# Recognizing a strand and helix on a Hyphomicrobiales transcriptional regulator

A phenylalanine on a β-strand marks this site on a transcriptional regulatory protein from Hyphomicrobiales. Polar residues precede it along the strand, and a neighbouring helix presents tyrosines and a leucine. The starting design, a 68-residue minibinder, lays its helix 2 across the phenylalanine and the target helix, while its helix 3 follows the strand.

Target sequence: MKRLEENGAIEKYVAVLNHANLGYNNIAFVEITLDKHDDKVLDRFGTALSRIPEVMEAYLVTGDYDYLIKVVVRDTDHYERFLRQSLYRIPGIRQSRTTFGLRTLKRQISIDPSKAGPP

Starting binder: SHERARIRRKLEELLRYAEEKGASEGLINIIRMMLIILDFISEEEFEYQADHFESLIPLIERIIPAQQ

Backbone model:
Amino acid sequence: MKRLEENGAIEKYVAVLNHANLGYNNIAFVEITLDKHDDKVLDRFGTALSRIPEVMEAYLVTGDYDYLIKVVVRDTDHYERFLRQSLYRIPGIRQSRTTFGLRTLKRQISIDPSKAGPP
Amino acid sequence: SHERARIRRKLEELLRYAEEKGASEGLINIIRMMLIILDFISEEEFEYQADHFESLIPLIERIIPAQQ
């Protein structure tokens, strides 16, 4: 552990929570396309996304859309509030597309350091 | 639109079927969230993803009959 900390391989320590135990039963993946793609619009949108508590992961991506985000909510009312009060309050969304996680097959937070190969 | 209304009716039928069969809370919530999205998005956004909405219905319907 100390060698990994000293060389910066360990960024931080976090608890991995059981979201379902805490009442967070639904995972949604949202693909977002913006109206404009200039640098200032992309930066402002990305910053706004990063501040939304329901957004667990957010990525600027290559492809047919601009952002992929992972969203976790408690229930249907929470999801509606997220859309209305958080996501669509950010200017510039042309369209979004949601897919839902039906079953979690694997959730791994960090790579296995024993698999990272020899020094 | 006529297409949006048709898909909404299919989702509403799917929700009733899921409730009748005692599907999990998570699966029922997914169907309800699909209905919320359908009512929330613009017509342009709906046209972009209409096929996506329709393709999910038989996938979800296939999972529901596995309930006890």
């Amino acid at each position: 552990m100390k060698r990994l900390e000293e060389n910066g391989a360990i960024e931080k320590y976090v608890a991995v929570l059981n979201h379902a135990n805490l009442g967070y039963n639904n995972i949604a993946f949202v693909e977002i396309t913006l109206d404009k793609h200039d640098d200032k619009v992309l930066d402002r949108f990305g910053t706004a996304l990063s501040r939304i508590p329901e957004v667990m992961e957010a990525y600027l991506v290559t492809g047919d859309y601009d952002y992929l985000i992972k969203v976790v909510v408690r229930d249907t009312d929470h999801y509606e509030r997220f859309l209305r009060q958080s996501l669509y309050r950010i200017p510039g969304i042309r369209q979004s597309r949601t897919t839902f996680g039906l079953r979690t097959l694997k959730r791994q937070i960090s790579i296995d350091p024993s698999k990272a190969g020899p020094p | 639109s006529h297409e949006r209304a048709r898909i909404r009716r299919k989702l509403e039928e799917l929700l009733r079927y899921a409730e009748e069969k005692g599907a999990s809370e998570g699966l029922i919530n997914i169907i309800r969230m699909m209905l919320i999205i359908l009512d929330f998005i613009s017509e342009e956004e709906f046209e972009y993803q209409a096929d996506h909405f329709e393709s999910l219905i038989p996938l979800i319907e296939r999972i529901i009959p596995a309930q006890q």

All structures and changes in binding described here come from computer prediction, with no laboratory measurement. Each mutant carries substitutions in the binder and is compared with the parent, the best design up to that point.

## 1. F40Y/E45R

F40Y/E45R is predicted to weaken binding. In the parent, F40 on helix 2 lies against target L83, R84 and Y88, while E45 on helix 3 hydrogen-bonds to Y88 and the S96 backbone. The mutant cannot be placed reliably, so the effects of the added hydroxyl and reversed charge remain unresolved.

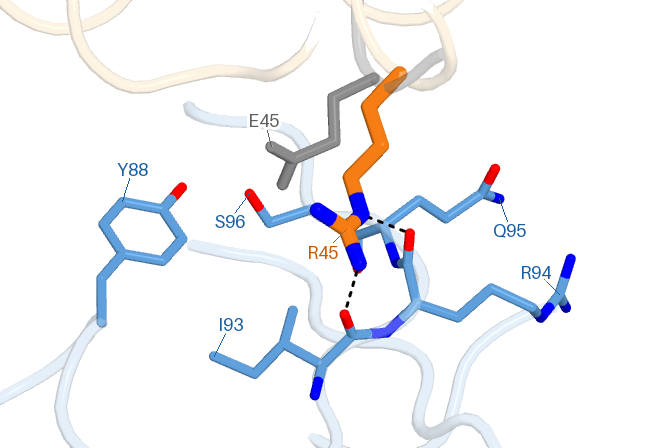
E45R beside target Y88, Q95 and S96, with the old side chain gray, the new one orange and target residues blue. Throughout, dashed lines are the polar contacts of just the one model drawn; only those that persist from model to model count as bonds in the text.

## 2. E45N/I60V

Predicted affinity rises with E45N/I60V, which becomes the parent. N45 gives up target Y88 but hydrogen-bonds to both the side chain and backbone of S96. A short, neutral amide may suit this strand because it can donate as well as accept hydrogen bonds. Binder position 60 makes no lasting target contact, though an indirect contribution is possible.

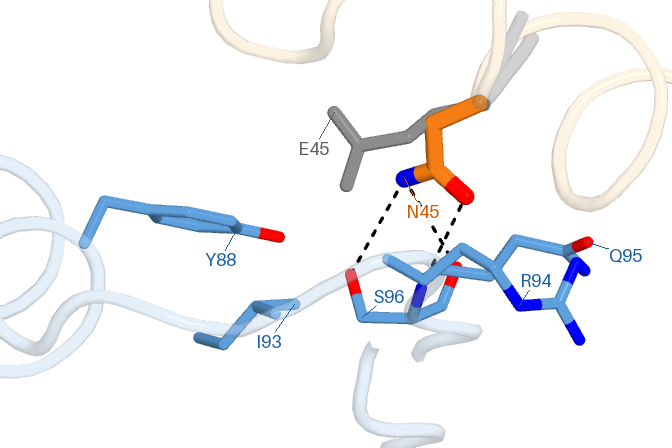
E45N with target Y88, Q95 and S96.

## 3. M33F/Y48I

M33F/Y48I scores far below the parent. Binder M33 normally nestles among target N26, T76, Y79 and F100, and binder Y48 covers Q95 through R97. A rigid ring may fit poorly where flexible methionine sat, but the mutant's placement is too uncertain to tell.

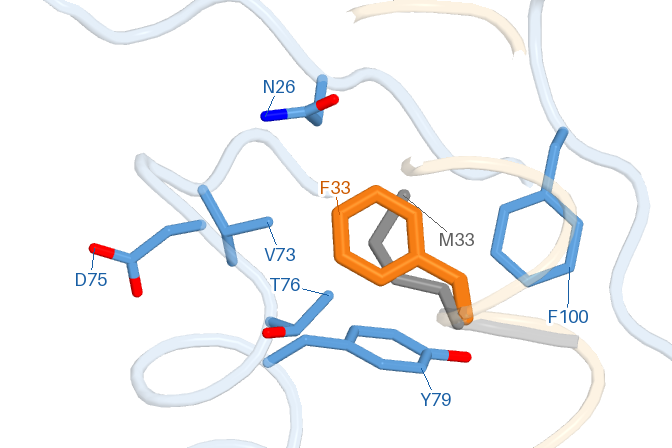
M33F among target N26, T76, Y79 and F100.

## 4. R32F/F40A

The modelled interaction gets weaker with R32F/F40A. The parent's R32 touches target T76, and its F40 reaches L83, R84 and Y88. Alanine would offer these residues little surface, although no dependable model of the complex confirms this.

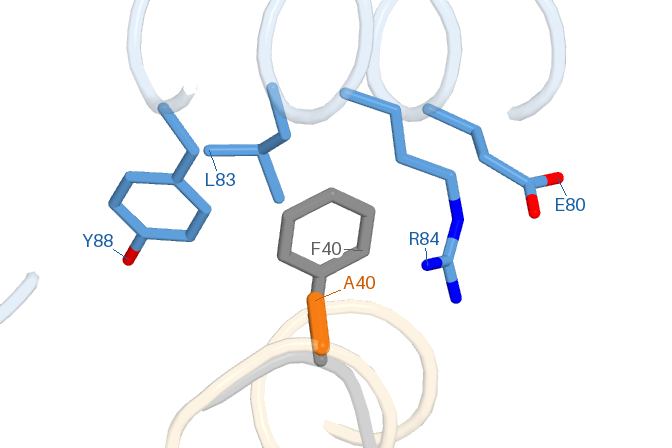
F40A facing target L83, R84 and Y88.

## 5. F40Y/Y48L

For F40Y/Y48L, predicted affinity is lower. The substitutions add a hydroxyl to the ring facing target L83, R84 and Y88, and remove the ring lying along Q95 through R97. The binder's position becomes uncertain, leaving the cause open.

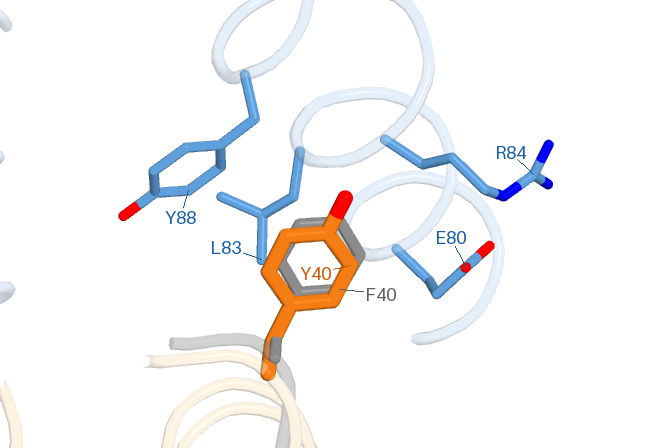
F40Y near target E80, L83, R84 and Y88.

## 6. I36K/F40Y

I36K/F40Y scores below the parent. Lysine brings a charge to where binder I36 meets target T76, Y79 and E80, and again no reliable arrangement emerges. Tyrosine at binder position 40 now looks suspect, but has always had a companion substitution.

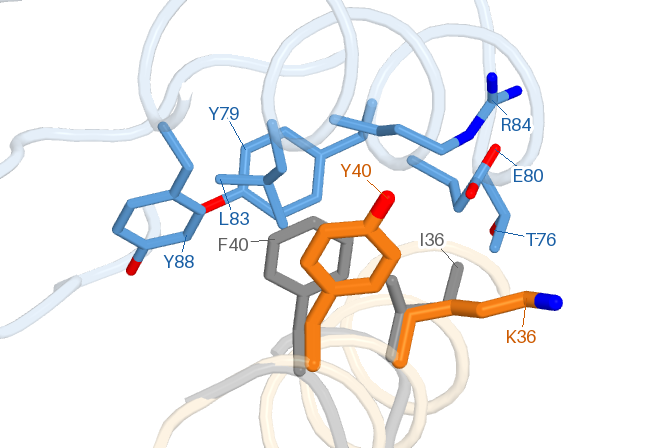
I36K and F40Y alongside target T76, Y79, E80 and Y88.

## 7. R32H/F40L

Predicted affinity falls with R32H/F40L. Binder H32 preserves the contact with target T76, while L40 retains L83 and R84 but misses Y88. Binder I37 also loses L83 and Y88, suggesting that poorer coverage of this hydrophobic patch is costly.

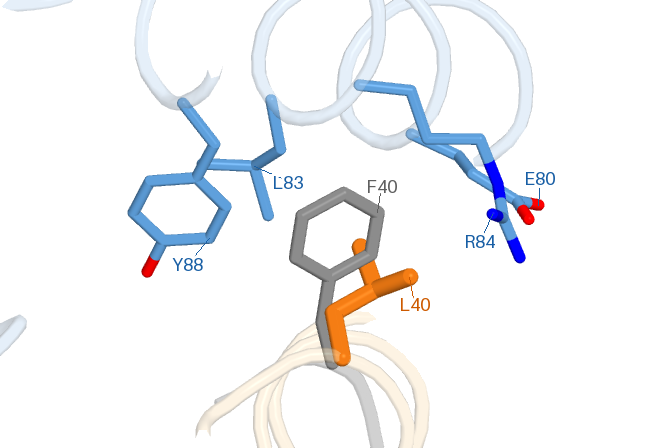
F40L beside target L83, R84 and Y88.

## 8. G26K/H52T

G26K/H52T is predicted to strengthen binding, and both substitutions are carried forward. On binder helix 3, H52 rests against target R97 and T99; threonine leaves T99 and adds a hydrogen bond to R97. On helix 2, glycine only grazes target N26, whereas lysine also brushes N25 and the G101 to R103 loop. The new hydrogen bond is a plausible benefit, though either substitution could contribute.

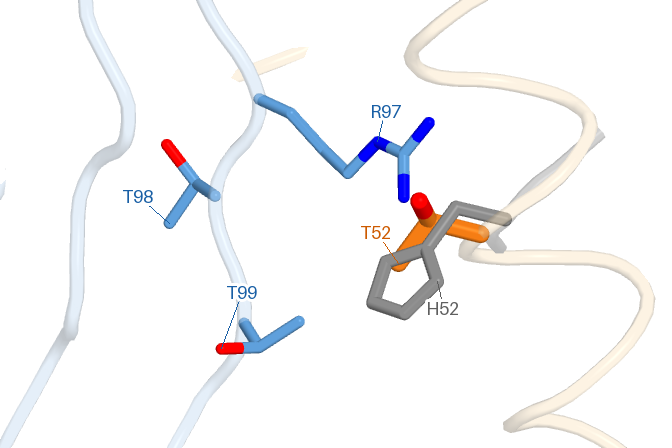
H52T with target R97, T98 and T99.

## 9. N29M/N45H/Y48N

With N29M/N45H/Y48N, the modelled interaction gets much weaker. Binder M29 adds target D75 to its T76 contact, and H45 shifts from Q95 to the backbone of I93 and R94. Binder N48 keeps only Q95, losing the tyrosine's packing against S96 and R97 and its hydrogen bond to target E31. The new contacts apparently cannot replace that coverage.

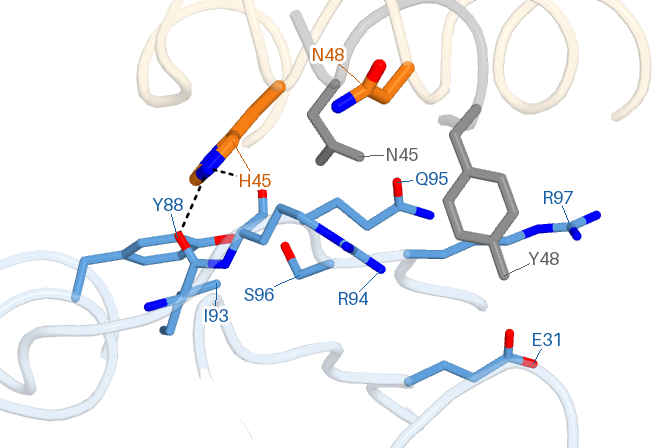
N45H and Y48N near target E31 and I93 through R97.

## 10. I30V/F40V/P65E

I30V/F40V/P65E scores above the parent and replaces it. Binder V30 still meets target F100 and L102, and position 65 remains without a steady contact. V40 lets go of target E80 but holds L83, R84 and Y88, while binder I41 joins it against Y88 and I37 moves from Y88 to T98. Compact valine thus keeps the Y88 contact that leucine misses, hinting that shape matters more than size, although its effect is not isolated.

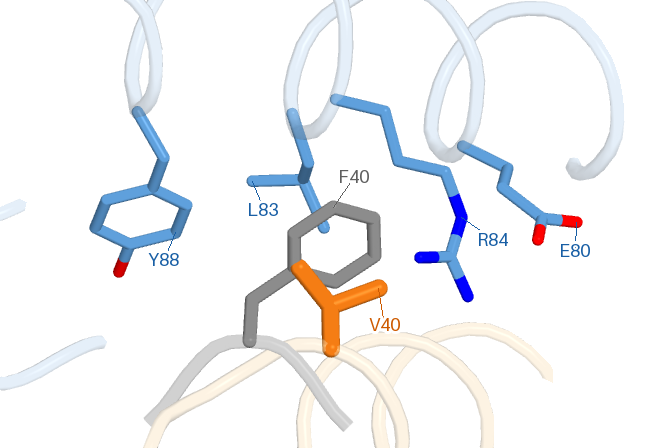
F40V facing target L83, R84 and Y88.

## 11. M33Q/I37V

Predicted affinity falls sharply with M33Q/I37V. Binder Q33 keeps methionine's neighbours and gains a hydrogen bond to target N26, but burying an amide beside Y79 and F100 may cost more than that bond repays. V37 trades target L83 for Y79, and binder N29 and R32 lose T76.

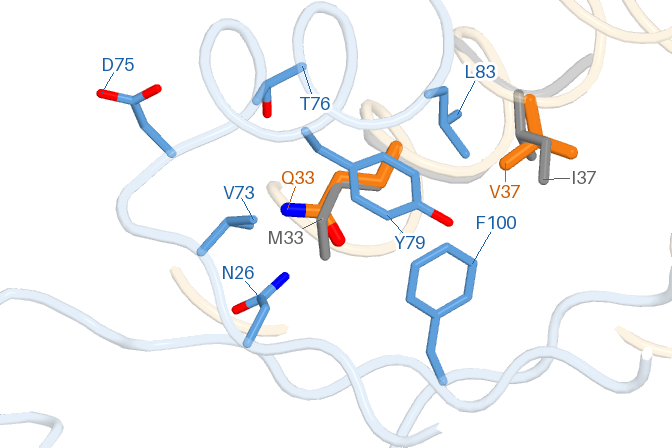
M33Q and I37V among target N26, Y79, L83 and F100.

## 12. K26D/D51N

K26D/D51N is predicted to weaken binding greatly. Binder D26 settles against target N25 in place of lysine's glancing loop contacts. Neutralizing binder D51 removes its salt bridge to target R97, and Y48 loses its backbone hydrogen bond to the same arginine. Disrupted pairing with R97 is a likely cause, alongside any cost of the charge reversal.

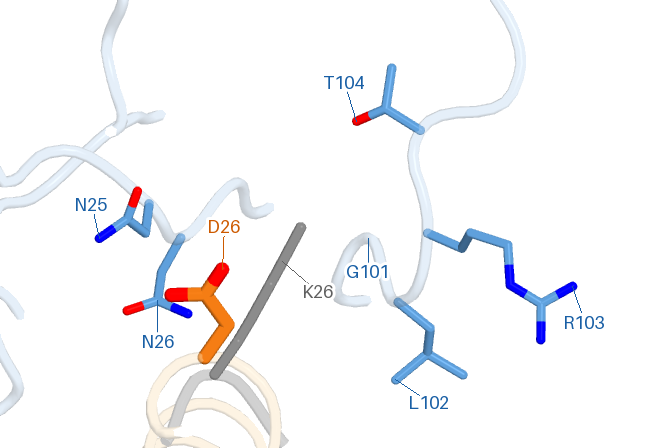
K26D near target N25, N26 and G101 through T104.

## 13. I37T/E44S

The modelled interaction gets stronger with I37T/E44S, making it the parent. Binder position 37 exchanges packing against target L83 and T98 for a hydrogen bond to Y79, and binder N29 regains a hydrogen bond to target N26. Threonine resembles the valine tried earlier but carries a hydroxyl, which may satisfy the tyrosine's own. Binder position 44 has no persistent target contact before or after.

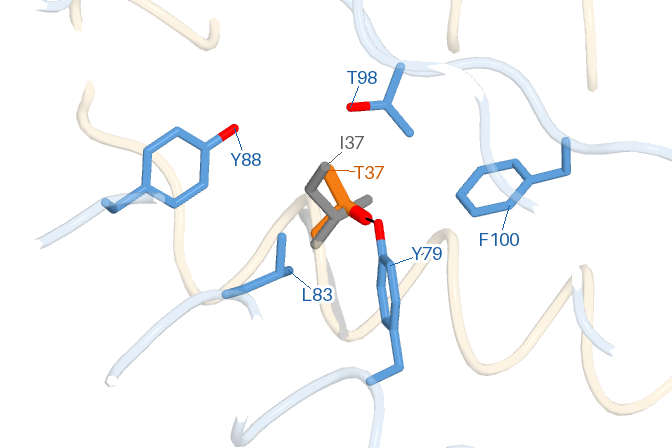
I37T with target Y79, L83 and T98.

## 14. Q49L/T52D

Q49L/T52D scores below the parent. Leucine cannot reproduce the hydrogen bonds from binder Q49 to the target backbone at S96 and T98. Binder D52 forms a salt bridge with target R97, but D51 loses its own, so the added charge seems merely to relocate an existing interaction.

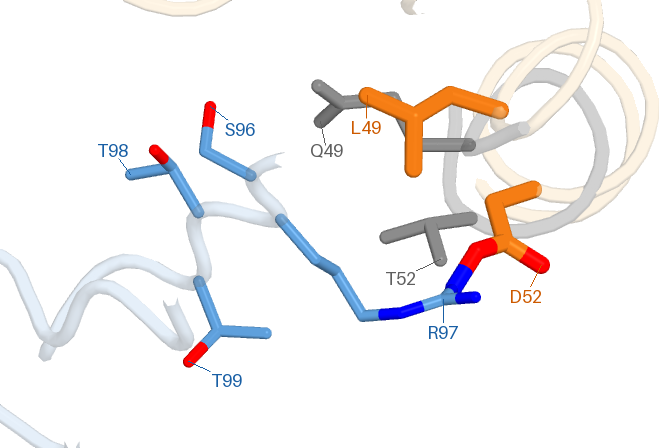
Q49L and T52D along target S96 through T99.

## 15. V30Y/Y48L

Predicted affinity is much lower for V30Y/Y48L. Despite its bulk, binder Y30 meets the same target residues as valine, F100 and L102. L48 retains target Q95 but loses S96 and R97, and the salt bridge from binder D51 disappears. A broad ring at position 48 may support the surrounding polar network, though crowding at 30 could also matter.

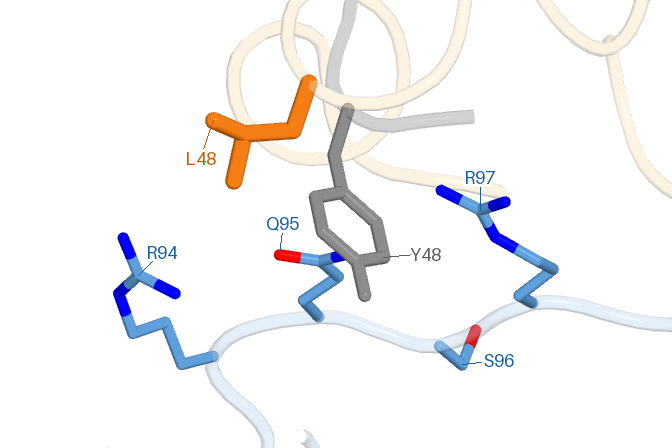
Y48L beside target Q95, S96 and R97.

## 16. L27V/L59W

L27V/L59W makes the modelled interaction far weaker. Both binder leucines only skim target L102, and neither replacement keeps a steady contact. These small changes do not explain the size of the drop. An indirect effect is possible, since binder Q49 loses its bond to target S96 and D51 its bridge to R97.

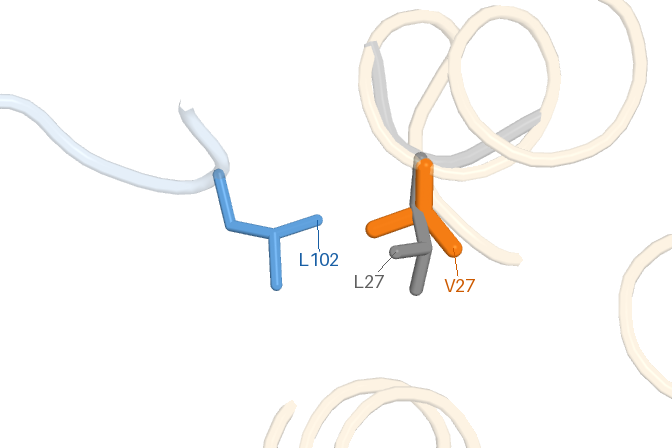
L27V near target L102.

## 17. M34I/N45E

M34I/N45E scores well below the parent. Binder I34 touches target F100 as methionine does, but E45 loses asparagine's hydrogen bonds to S96 and only brushes the strand. This agrees with mutant 2, where the reverse substitution accompanies a predicted gain, although branching at position 34 may carry its own cost.

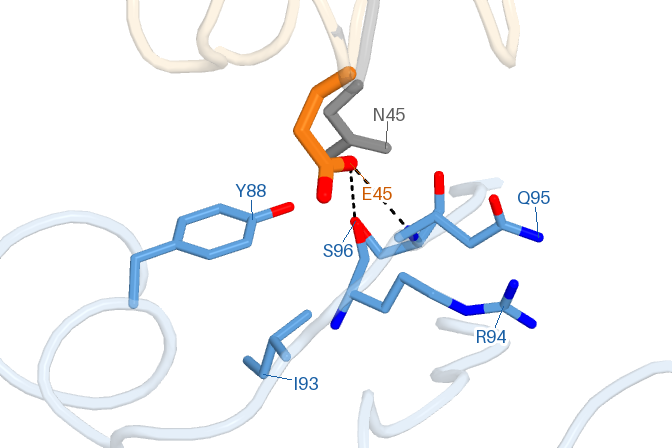
N45E with target Y88 and I93 through S96.

## 18. I36Y/I63W

Predicted affinity falls steeply with I36Y/I63W. Binder Y36 gains target L83 but leaves T76, while W63 extends from target L102 to R103. Binder N29 loses N26 and T76, and V40 loses L83, suggesting that the larger rings unseat their neighbours.

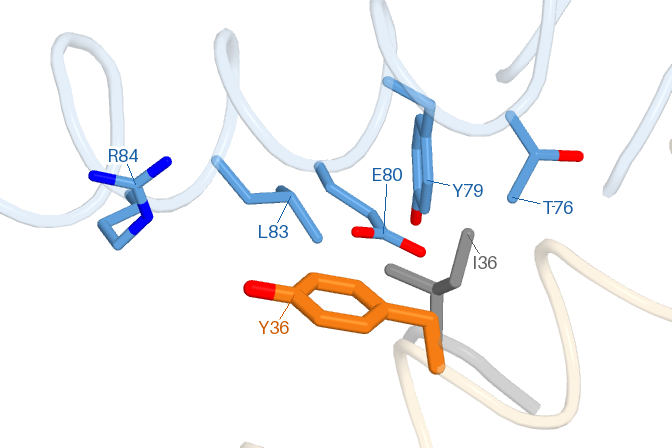
I36Y alongside target T76, Y79, E80 and L83.

## The resulting design

Mutant 13 is the best overall, with a confidently modelled interface and predicted affinity far above that of the starting design. It carries G26K/I30V/I37T/F40V/E44S/N-terminal residues unchanged, together with E45N/H52T/I60V/P65E.

Final binder: SHERARIRRKLEELLRYAEEKGASEKLINVIRMMLITLDVISESNFEYQADTFESLIPLVERIIEAQQ

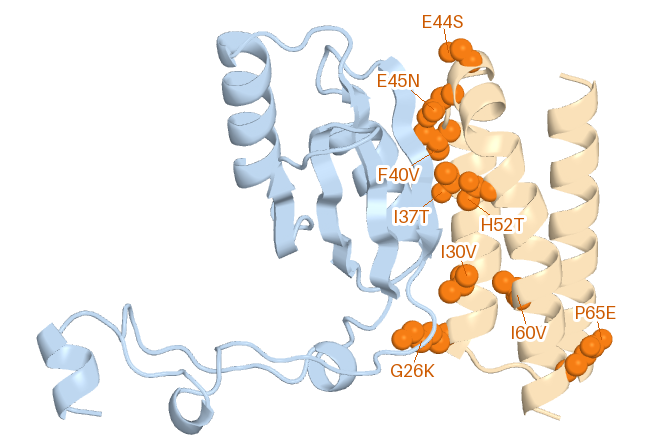
The final complex, with the target pale blue, the binder pale orange and side chains that differ from the start as orange spheres.

## What this target wants from a binder

Because substitutions always come in groups, preferences at single positions are inferences.

On binder helix 2, the predictions favor modest or flexible nonpolar side chains: V30, M33 and M34 around target F100, I36 against T76, Y79 and E80, and V40, helped by I41, at Y88. Polar groups fit where they find partners, as binder T37 does with target Y79 and binder N29 with target N26.

On binder helix 3, they favor amides at 45 and 49 to hydrogen-bond with the target strand, tyrosine at 48 to lie along it, and aspartate at 51 with threonine at 52 to hold target R97.

The predictions argue against new aromatic bulk at binder positions 30, 33, 36, 59 and 63, tyrosine at 40, a polar residue at 33 and a charge at 45. They also disfavor giving up Y48, Q49 or D51, even when new contacts appear elsewhere.